The starting design was an 85-residue minibinder with two helices, the first of which lay along the bacterial transcriptional regulator MraZ.

Target sequence: MIGEFKSTLDAKGRMNIPLKLREEMGNDLVLAKTIGTACIKVYSKEDWQKLVARINELPQVKTQSIKRFLFGSAYEISADKQGRVSVPQPLREYATLTADVVVVGLEGTAEIWDKASWVKFNENTNNEDLTELALELGI

Starting design: SKEERIERLYFMLIMLYMAQFDYERAFLRRIRRIRRRLRKTKDGKEKKKLEKLEKRVIRKYRRKRRLFRRQEIRILRALEKLEKQ

Folding the sequences together gives this model.
């Protein structure tokens, strides 16, 4: 799935996950913080488990606090029959989610953004690195 | 401190592995889509365009994988040096 999909976060913190994303990743998802940007990363449960297994091959004593920070902010969630998920409040606070949110498909992964934050992020990307953007898009 | 530098290097290594994982998953999905289109396409011109695209996507992936490996080696060597002190 590639592209932007508008969604709405209700008062209870629920939002729709696009059908195309659910078809590609399943209904069992992991939501995690990103580093360096204020958005929520979306992994399939299978991909998340593979990522965790790879990181767990590192020395446990020397990486324990880092893993607690990164994995402690991750939440396993499931989409319901209508394709809705509950976004945990700590992640809503981290990404500063308001009622208007965007799901961004990045081919193999996805992100959840507050709409205003996504607009601001795109303005900076457009202004700073057209060459790197062209490389990312394969142009 | 020495301990802080080691922790920072492991943090960098984990960040590198996460970036590499995301890139590889995106590559695999893209290459599967291209190959599926190649199997379905009967038009010779479209087939040639898809083959050229496949080669370019694979070439870019191999280059990025080499970059990830170089960065990994640099971090691991720095860790080895600090842990010998």

On that helix, Tyr10, Phe11, Leu13, Ile14, Met15, Tyr17, Met18 and Phe21 covered a largely hydrophobic stretch of MraZ that included Ile35, Leu51, Ile55, Leu58 and Ile66. Farther along, the binder's Asp22, Arg25 and Arg33 formed salt bridges with the target's Lys41, Asp47 and Glu107, respectively. All structures and binding effects described here were computed, not observed in experiments. Each round was compared with the reference, the best design up to that point.

Round 1 introduced L13F+A26T+E83D, and the variant ranked lower than the starting design. Phe13 rested on the target's Leu58 as leucine had, and Thr26, like alanine, only grazed the target's Leu106 and Glu107. On the second helix, Glu83 had formed a salt bridge with MraZ's Lys62, which the shorter aspartate did not hold. The larger side chains thus added no partners, while an ion pair and some packing by binder Asp22 and Arg25 disappeared.

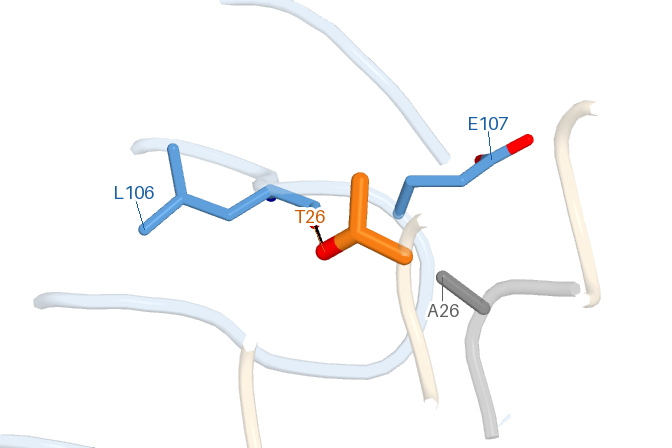
A26T beside the target's Leu106 and Glu107, with the old side chain in gray, the new one in orange and target residues in blue. The close-ups each come from a single predicted structure, whose polar contacts are dashed; the description keeps to bonds found in a majority of the models.

In round 2, F11N+E83P gave a poorer predicted binder. Phe11 had spanned the target's Ile35 and Ile66, whereas the small, polar asparagine reached only Ile66. Proline at position 83 gave up the salt bridge to MraZ's Lys62. Either loss could have mattered, and new packing of binder Ile6 on that lysine apparently did not compensate.

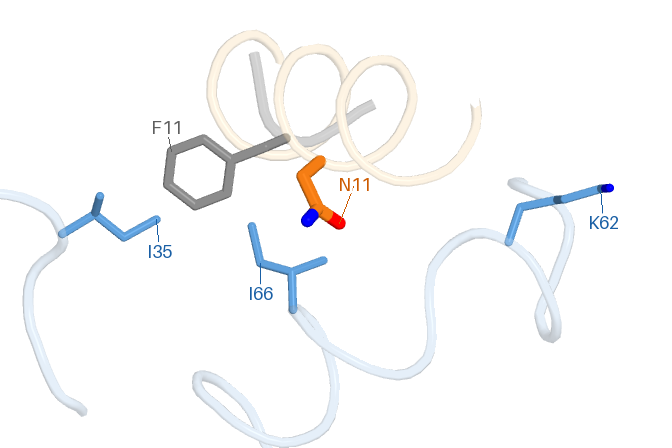
F11N with the target's Ile35, Lys62 and Ile66.

Round 3, F11Y+M18S, was predicted to weaken binding. The variant could not be placed reliably on the target, so its contacts were unknown. Phe11 had lain against MraZ's Ile35 and Ile66, and Met18 against its Leu51. Both substitutions brought a hydroxyl to these nonpolar surfaces, where it might have shed water without finding a hydrogen-bond partner.

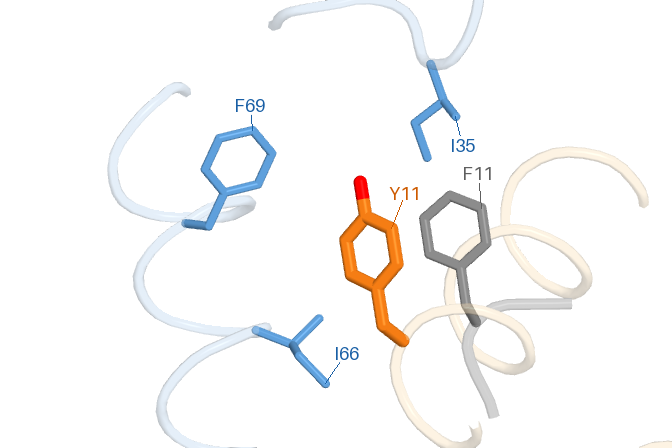
F11Y with the target's Ile35, Ile66 and Phe69.

With E7T+R29W in round 4, the design was expected to be a stronger binder. Arg29 had lain against the target's Glu107 and Gly108 and hydrogen-bonded to the backbone of its Glu24. Tryptophan engaged all of these and extended onto MraZ's Met1 and Ile2, probably because indole offers both a broad nonpolar face and a hydrogen-bond donor. Nearby, binder Ala26 gained a backbone hydrogen bond to the target's Glu107, and Arg30 replaced Arg33 as that glutamate's salt-bridge partner. Thr7 stayed on the target's Ile66 but lacked Glu7's hydrogen bond to Ser65. The contacts pointed toward tryptophan, although it was not tested alone, and both substitutions entered the reference.

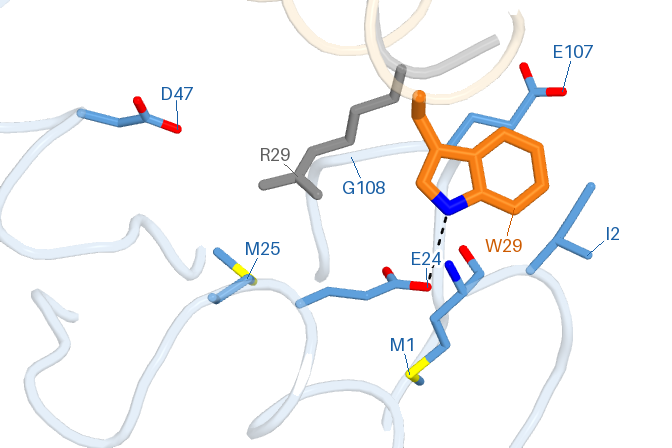
R29W among the target's Met1, Ile2, Glu24, Glu107 and Gly108.

Round 5 tried Y17R+D22E+E72Q, which ranked about level with the reference and was not kept. Tyr17 had packed on the target's Arg54 and Leu58. Arginine laid its long side chain on MraZ's Ile55 and Leu58, hydrogen-bonded to the Arg54 backbone and paired with Glu57. Binder Glu22 preserved the salt bridge to the target's Lys41 and added a hydrogen bond to Tyr43. These gains may have been offset as position 72 lost its bridge to MraZ's Arg54 and contacts around binder Ala26 and Trp29 thinned.

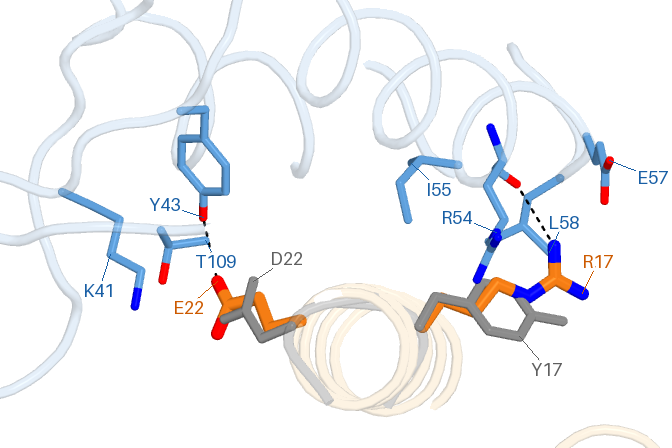
Y17R and D22E with the target's Lys41, Tyr43, Arg54, Ile55, Glu57 and Leu58.

In round 6, E3S+Y10H+F68Y produced a much poorer predicted binder. Tyr10 had covered the target's Pro59, Lys62 and Thr63. The smaller, more polar histidine sat on Thr63 and Ile66 instead, and the whole binder shifted. Positions 3 and 68 had no stable contact with MraZ before or after, making position 10 the most direct suspect, though an effect on the binder's own fold remained possible.

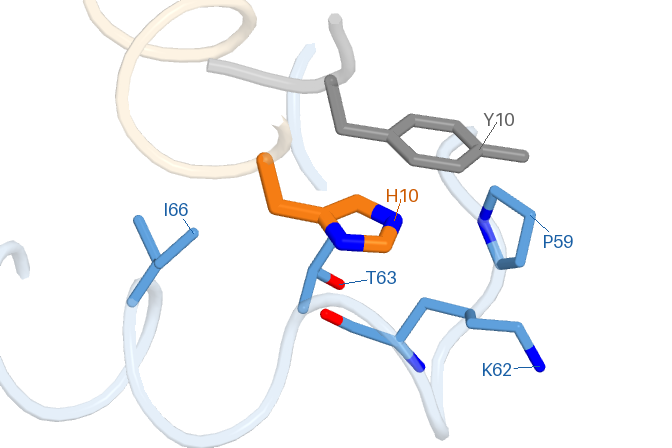
Y10H with the target's Pro59, Lys62, Thr63 and Ile66.

L13V+E72Q, in round 7, left predicted binding essentially unchanged, and the reference stood. Valine still reached the target's Leu58, and Gln72 replaced the salt bridge to MraZ's Arg54 with a hydrogen bond. Elsewhere the binder's aromatic residues gained packing while Trp29 lost some. As in round 5, the charge at position 72 seemed dispensable.

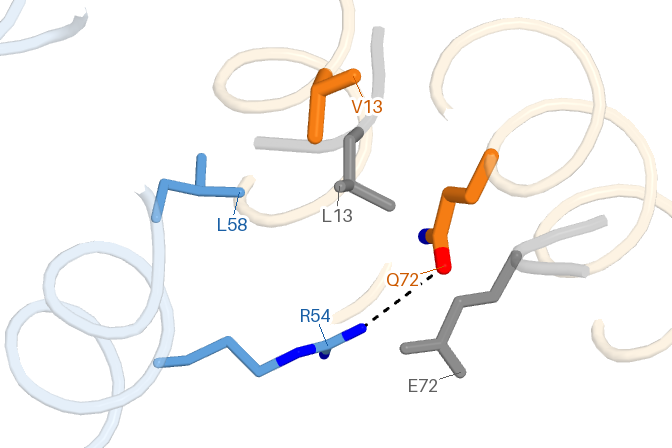
L13V and E72Q with the target's Arg54 and Leu58.

Round 8 combined F21K+F68Y+E72Y and ranked far lower. No dependable binding arrangement emerged. Phe21 had packed on the target's Asp47, Lys50 and Leu51, so lysine would have put a positive charge beside both a leucine and another lysine. Tyr72 also could not form the salt bridge to MraZ's Arg54. F68Y, though away from the interface, had been part of round 6 too and could not be cleared.

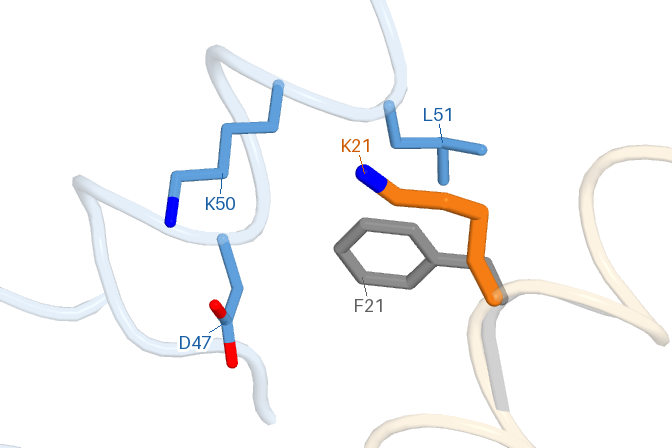
F21K, with the variant laid onto the earlier design's pose, beside the target's Asp47, Lys50 and Leu51.

The round 9 variant, Y10F+L13N+Y17P, was expected to be a much weaker binder. It too lacked a trustworthy placement. Leu13 and Tyr17 had both covered the target's Leu58, a poor partner for polar asparagine, and a mid-helix proline removes a backbone hydrogen bond and tends to cause a kink. Distortion of the binding helix was a plausible cause, so little could be concluded about removing the hydroxyl from Tyr10.

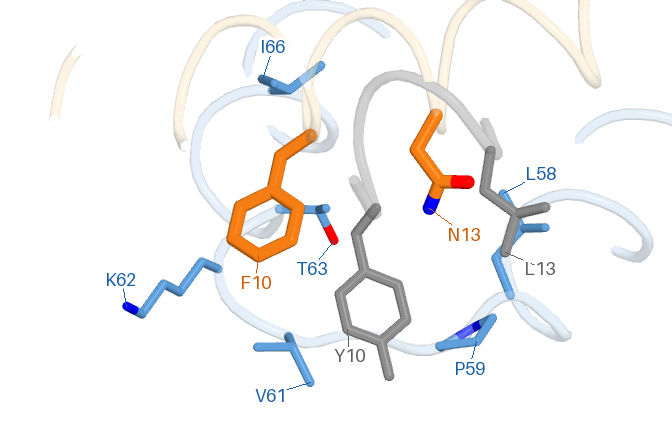
Y10F and L13N with the target's Leu58, Pro59, Lys62 and Thr63.

Round 10 brought M18I+F21V, which was predicted to strengthen binding. Ile18 packed on the target's Leu51 as methionine had, and Val21 kept Asp47 and Leu51 but no longer reached Lys50. Elsewhere, binder Tyr10 met the target's Leu58, Phe11 regained Ile35 after losing it in round 4, and Gln20 hydrogen-bonded to Arg54, while Thr7 and Ala26 lost contacts. The compact branched side chains may have let the helix settle more snugly. Both were carried forward.

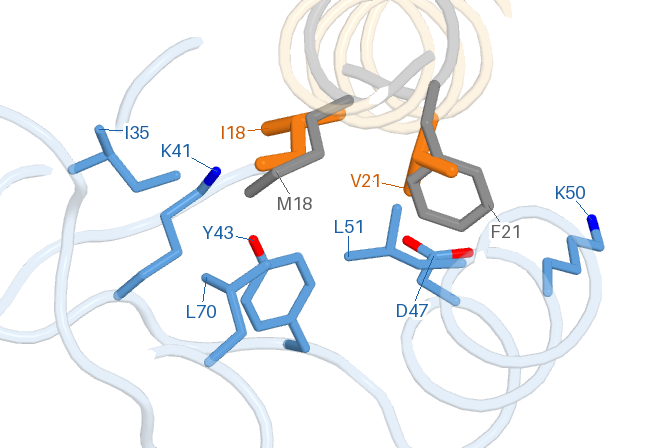
M18I and F21V with the target's Tyr43, Asp47, Lys50 and Leu51.

In round 11, V21A+Q71R ranked roughly even with the new reference and was set aside. Alanine gave up valine's packing and merely brushed the target's Leu51. Arg71 skimmed MraZ's C-terminal Leu137, Gly138 and Ile139, where glutamine had made no lasting contact. Position 21 appeared not to need bulk.

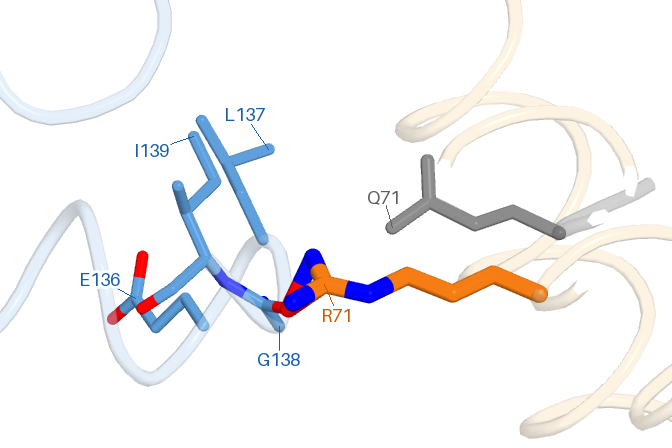
Q71R near the target's Leu137, Gly138 and Ile139.

I14V+Y17F+R25A, in round 12, yielded a better predicted binder. Val14 kept the target's Ile55 and Ile66 but let go of Leu58 and Thr63, while Phe17 added Ile55 to tyrosine's contacts with Arg54 and Leu58. Arg25 had by then been well connected, with a salt bridge to MraZ's Asp47 and hydrogen bonds to its Ser44 and the backbone of its Glu24. Alanine barely reached the target. However, binder Ala26 recovered its backbone hydrogen bond to the target's Glu107, and the binder's Val21 and Glu24 engaged MraZ's Lys50. Removing a long, charged side chain may have eased the fit, but no substitution could be credited separately. All three joined the reference.

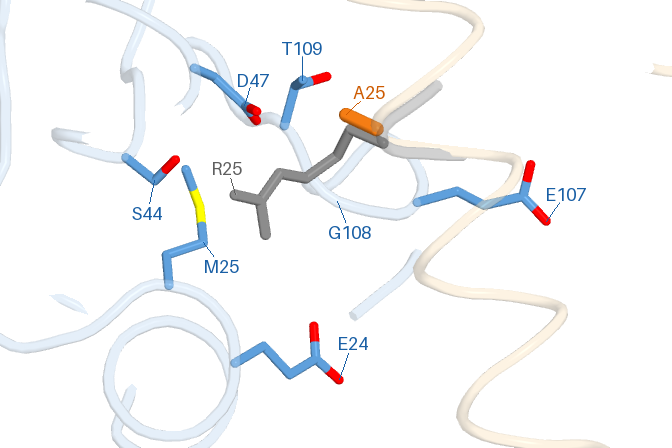
R25A with the target's Glu24, Ser44, Asp47, Glu107, Gly108 and Thr109.

Round 13, E46R+K52A+I75L, made no appreciable difference to predicted binding and was not adopted. All three positions lay on the second helix and had no persistent target contact in either form, which probably explained why even a charge reversal was tolerated.

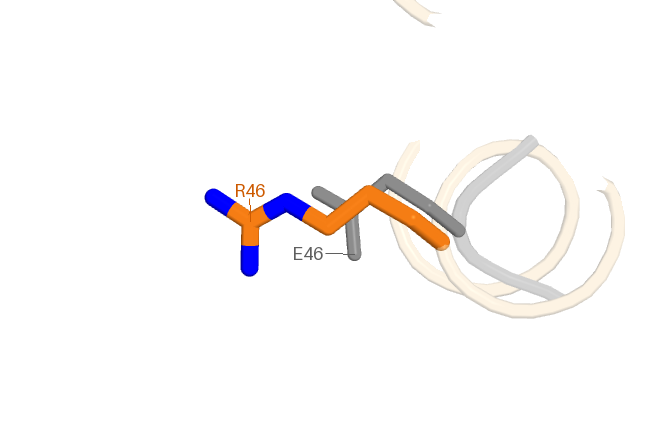
E46R, with no target residue close enough to be drawn.

After M15K+R70A in round 14, the design was expected to bind about as well as the reference, which was retained. Lys15 packed on the target's Ile35 as methionine had, presumably through its hydrocarbon portion, and binder Ile18 also picked up that residue. Position 70 stayed clear of MraZ.

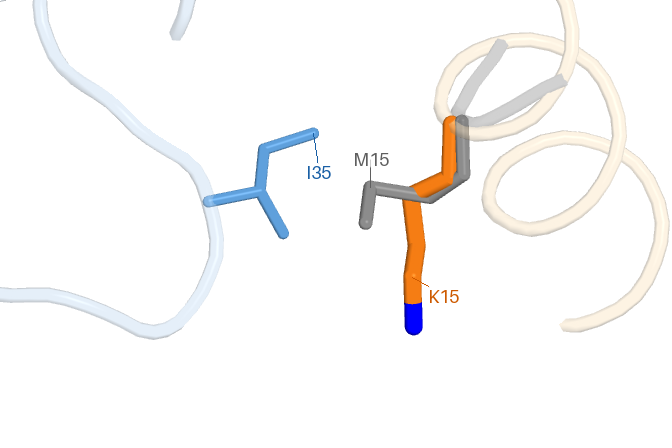
M15K against the target's Ile35.

Round 15 tested V21K+A25G+W29D, which was predicted to weaken binding greatly. Asp29 lost all of tryptophan's packing and its hydrogen bond, and placed a negative charge near the target's Glu24 and Glu107. Lys21 formed a salt bridge with MraZ's Asp47 but abandoned Lys50 and Leu51. Gly25 remained at the fringe of contact and may have loosened the helix. Binder Glu24 and Arg30 also lost their salt bridges, though Arg33 gained one. Lost packing and charge repulsion together offered a likely explanation.

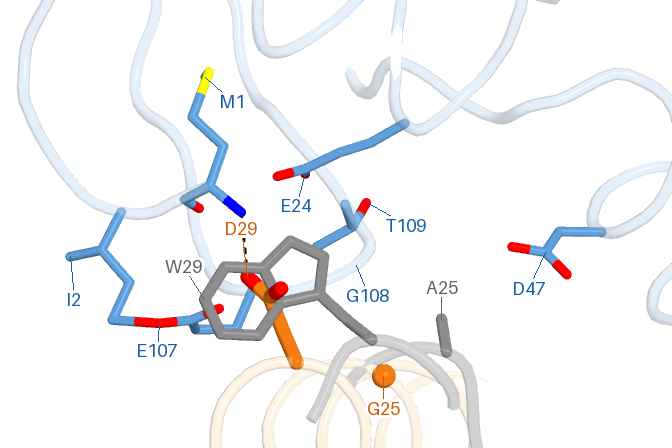
W29D and A25G with the target's Met1, Ile2, Glu24, Glu107 and Gly108.

In round 16, T7D+Y23A+K55A ranked about the same as the reference and did not replace it. Although binder positions 7 and 23 belonged to the binding helix, neither they nor position 55 held a steady contact with the target before or after substitution.

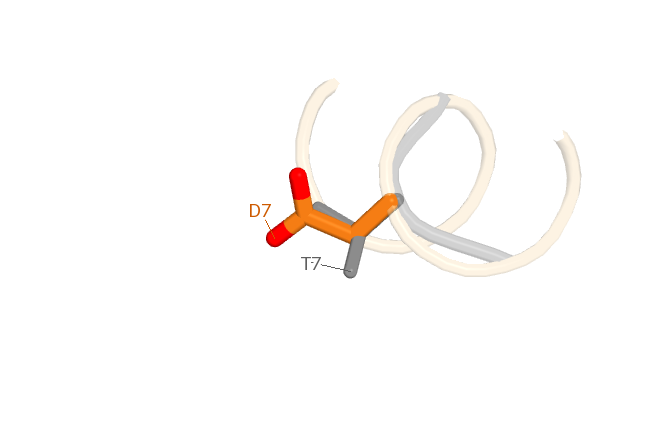
T7D, with no target residue near enough to be shown.

The best design was therefore the one from round 12, carrying E7T+I14V+Y17F+M18I+F21V+R25A+W29 in place of Arg29. It ranked far higher than the starting design, and its interface was predicted with confidence.

Final design: SKEERITRLYFMLVMLFIAQVDYEAAFLWRIRRIRRRLRKTKDGKEKKKLEKLEKRVIRKYRRKRRLFRRQEIRILRALEKLEKQ

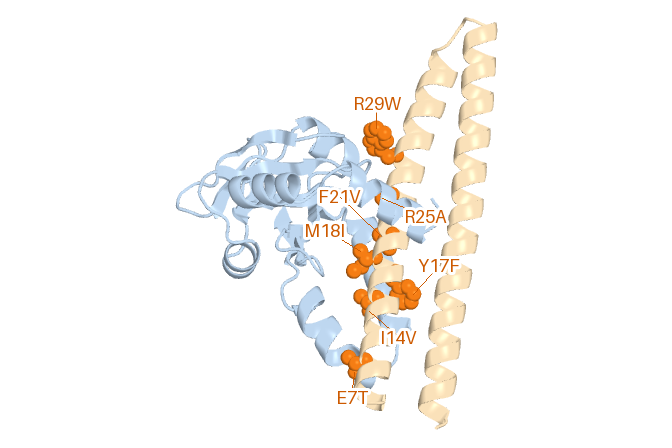
The whole final complex, with the target in pale blue, the binder in pale orange and side chains that differ from the start as orange spheres.

For this surface of MraZ, the predictions favored a continuous helix with a mostly nonpolar face. At one end, that meant Tyr10 on the target's Pro59, Lys62 and Thr63, and Phe11 across its Ile35 and Ile66. In the middle, they favored compact aliphatic residues at binder positions 13, 14, 18 and 21, with Phe17, over the target's Leu51, Ile55, Leu58 and Ile66. At the other end, they favored alanine at 25 and tryptophan at 29, reaching MraZ's Met1, Ile2, Glu24, Glu107 and Gly108. Around this core, binder Asp22, Glu24 and Arg30 complemented the target's Lys41, Lys50 and Glu107, and Gln20 hydrogen-bonded to its Arg54.

Most of the second helix positions tested had room to vary, as did binder positions 15 and 17, where long basic side chains could still pack. Because substitutions came in groups, the warnings were less specific. The predictions argued against more polar residues at binder positions 10, 11, 13 and 18, lysine at 21, proline or glycine within the binding helix, and above all a negative charge at 29 beside the target's glutamates.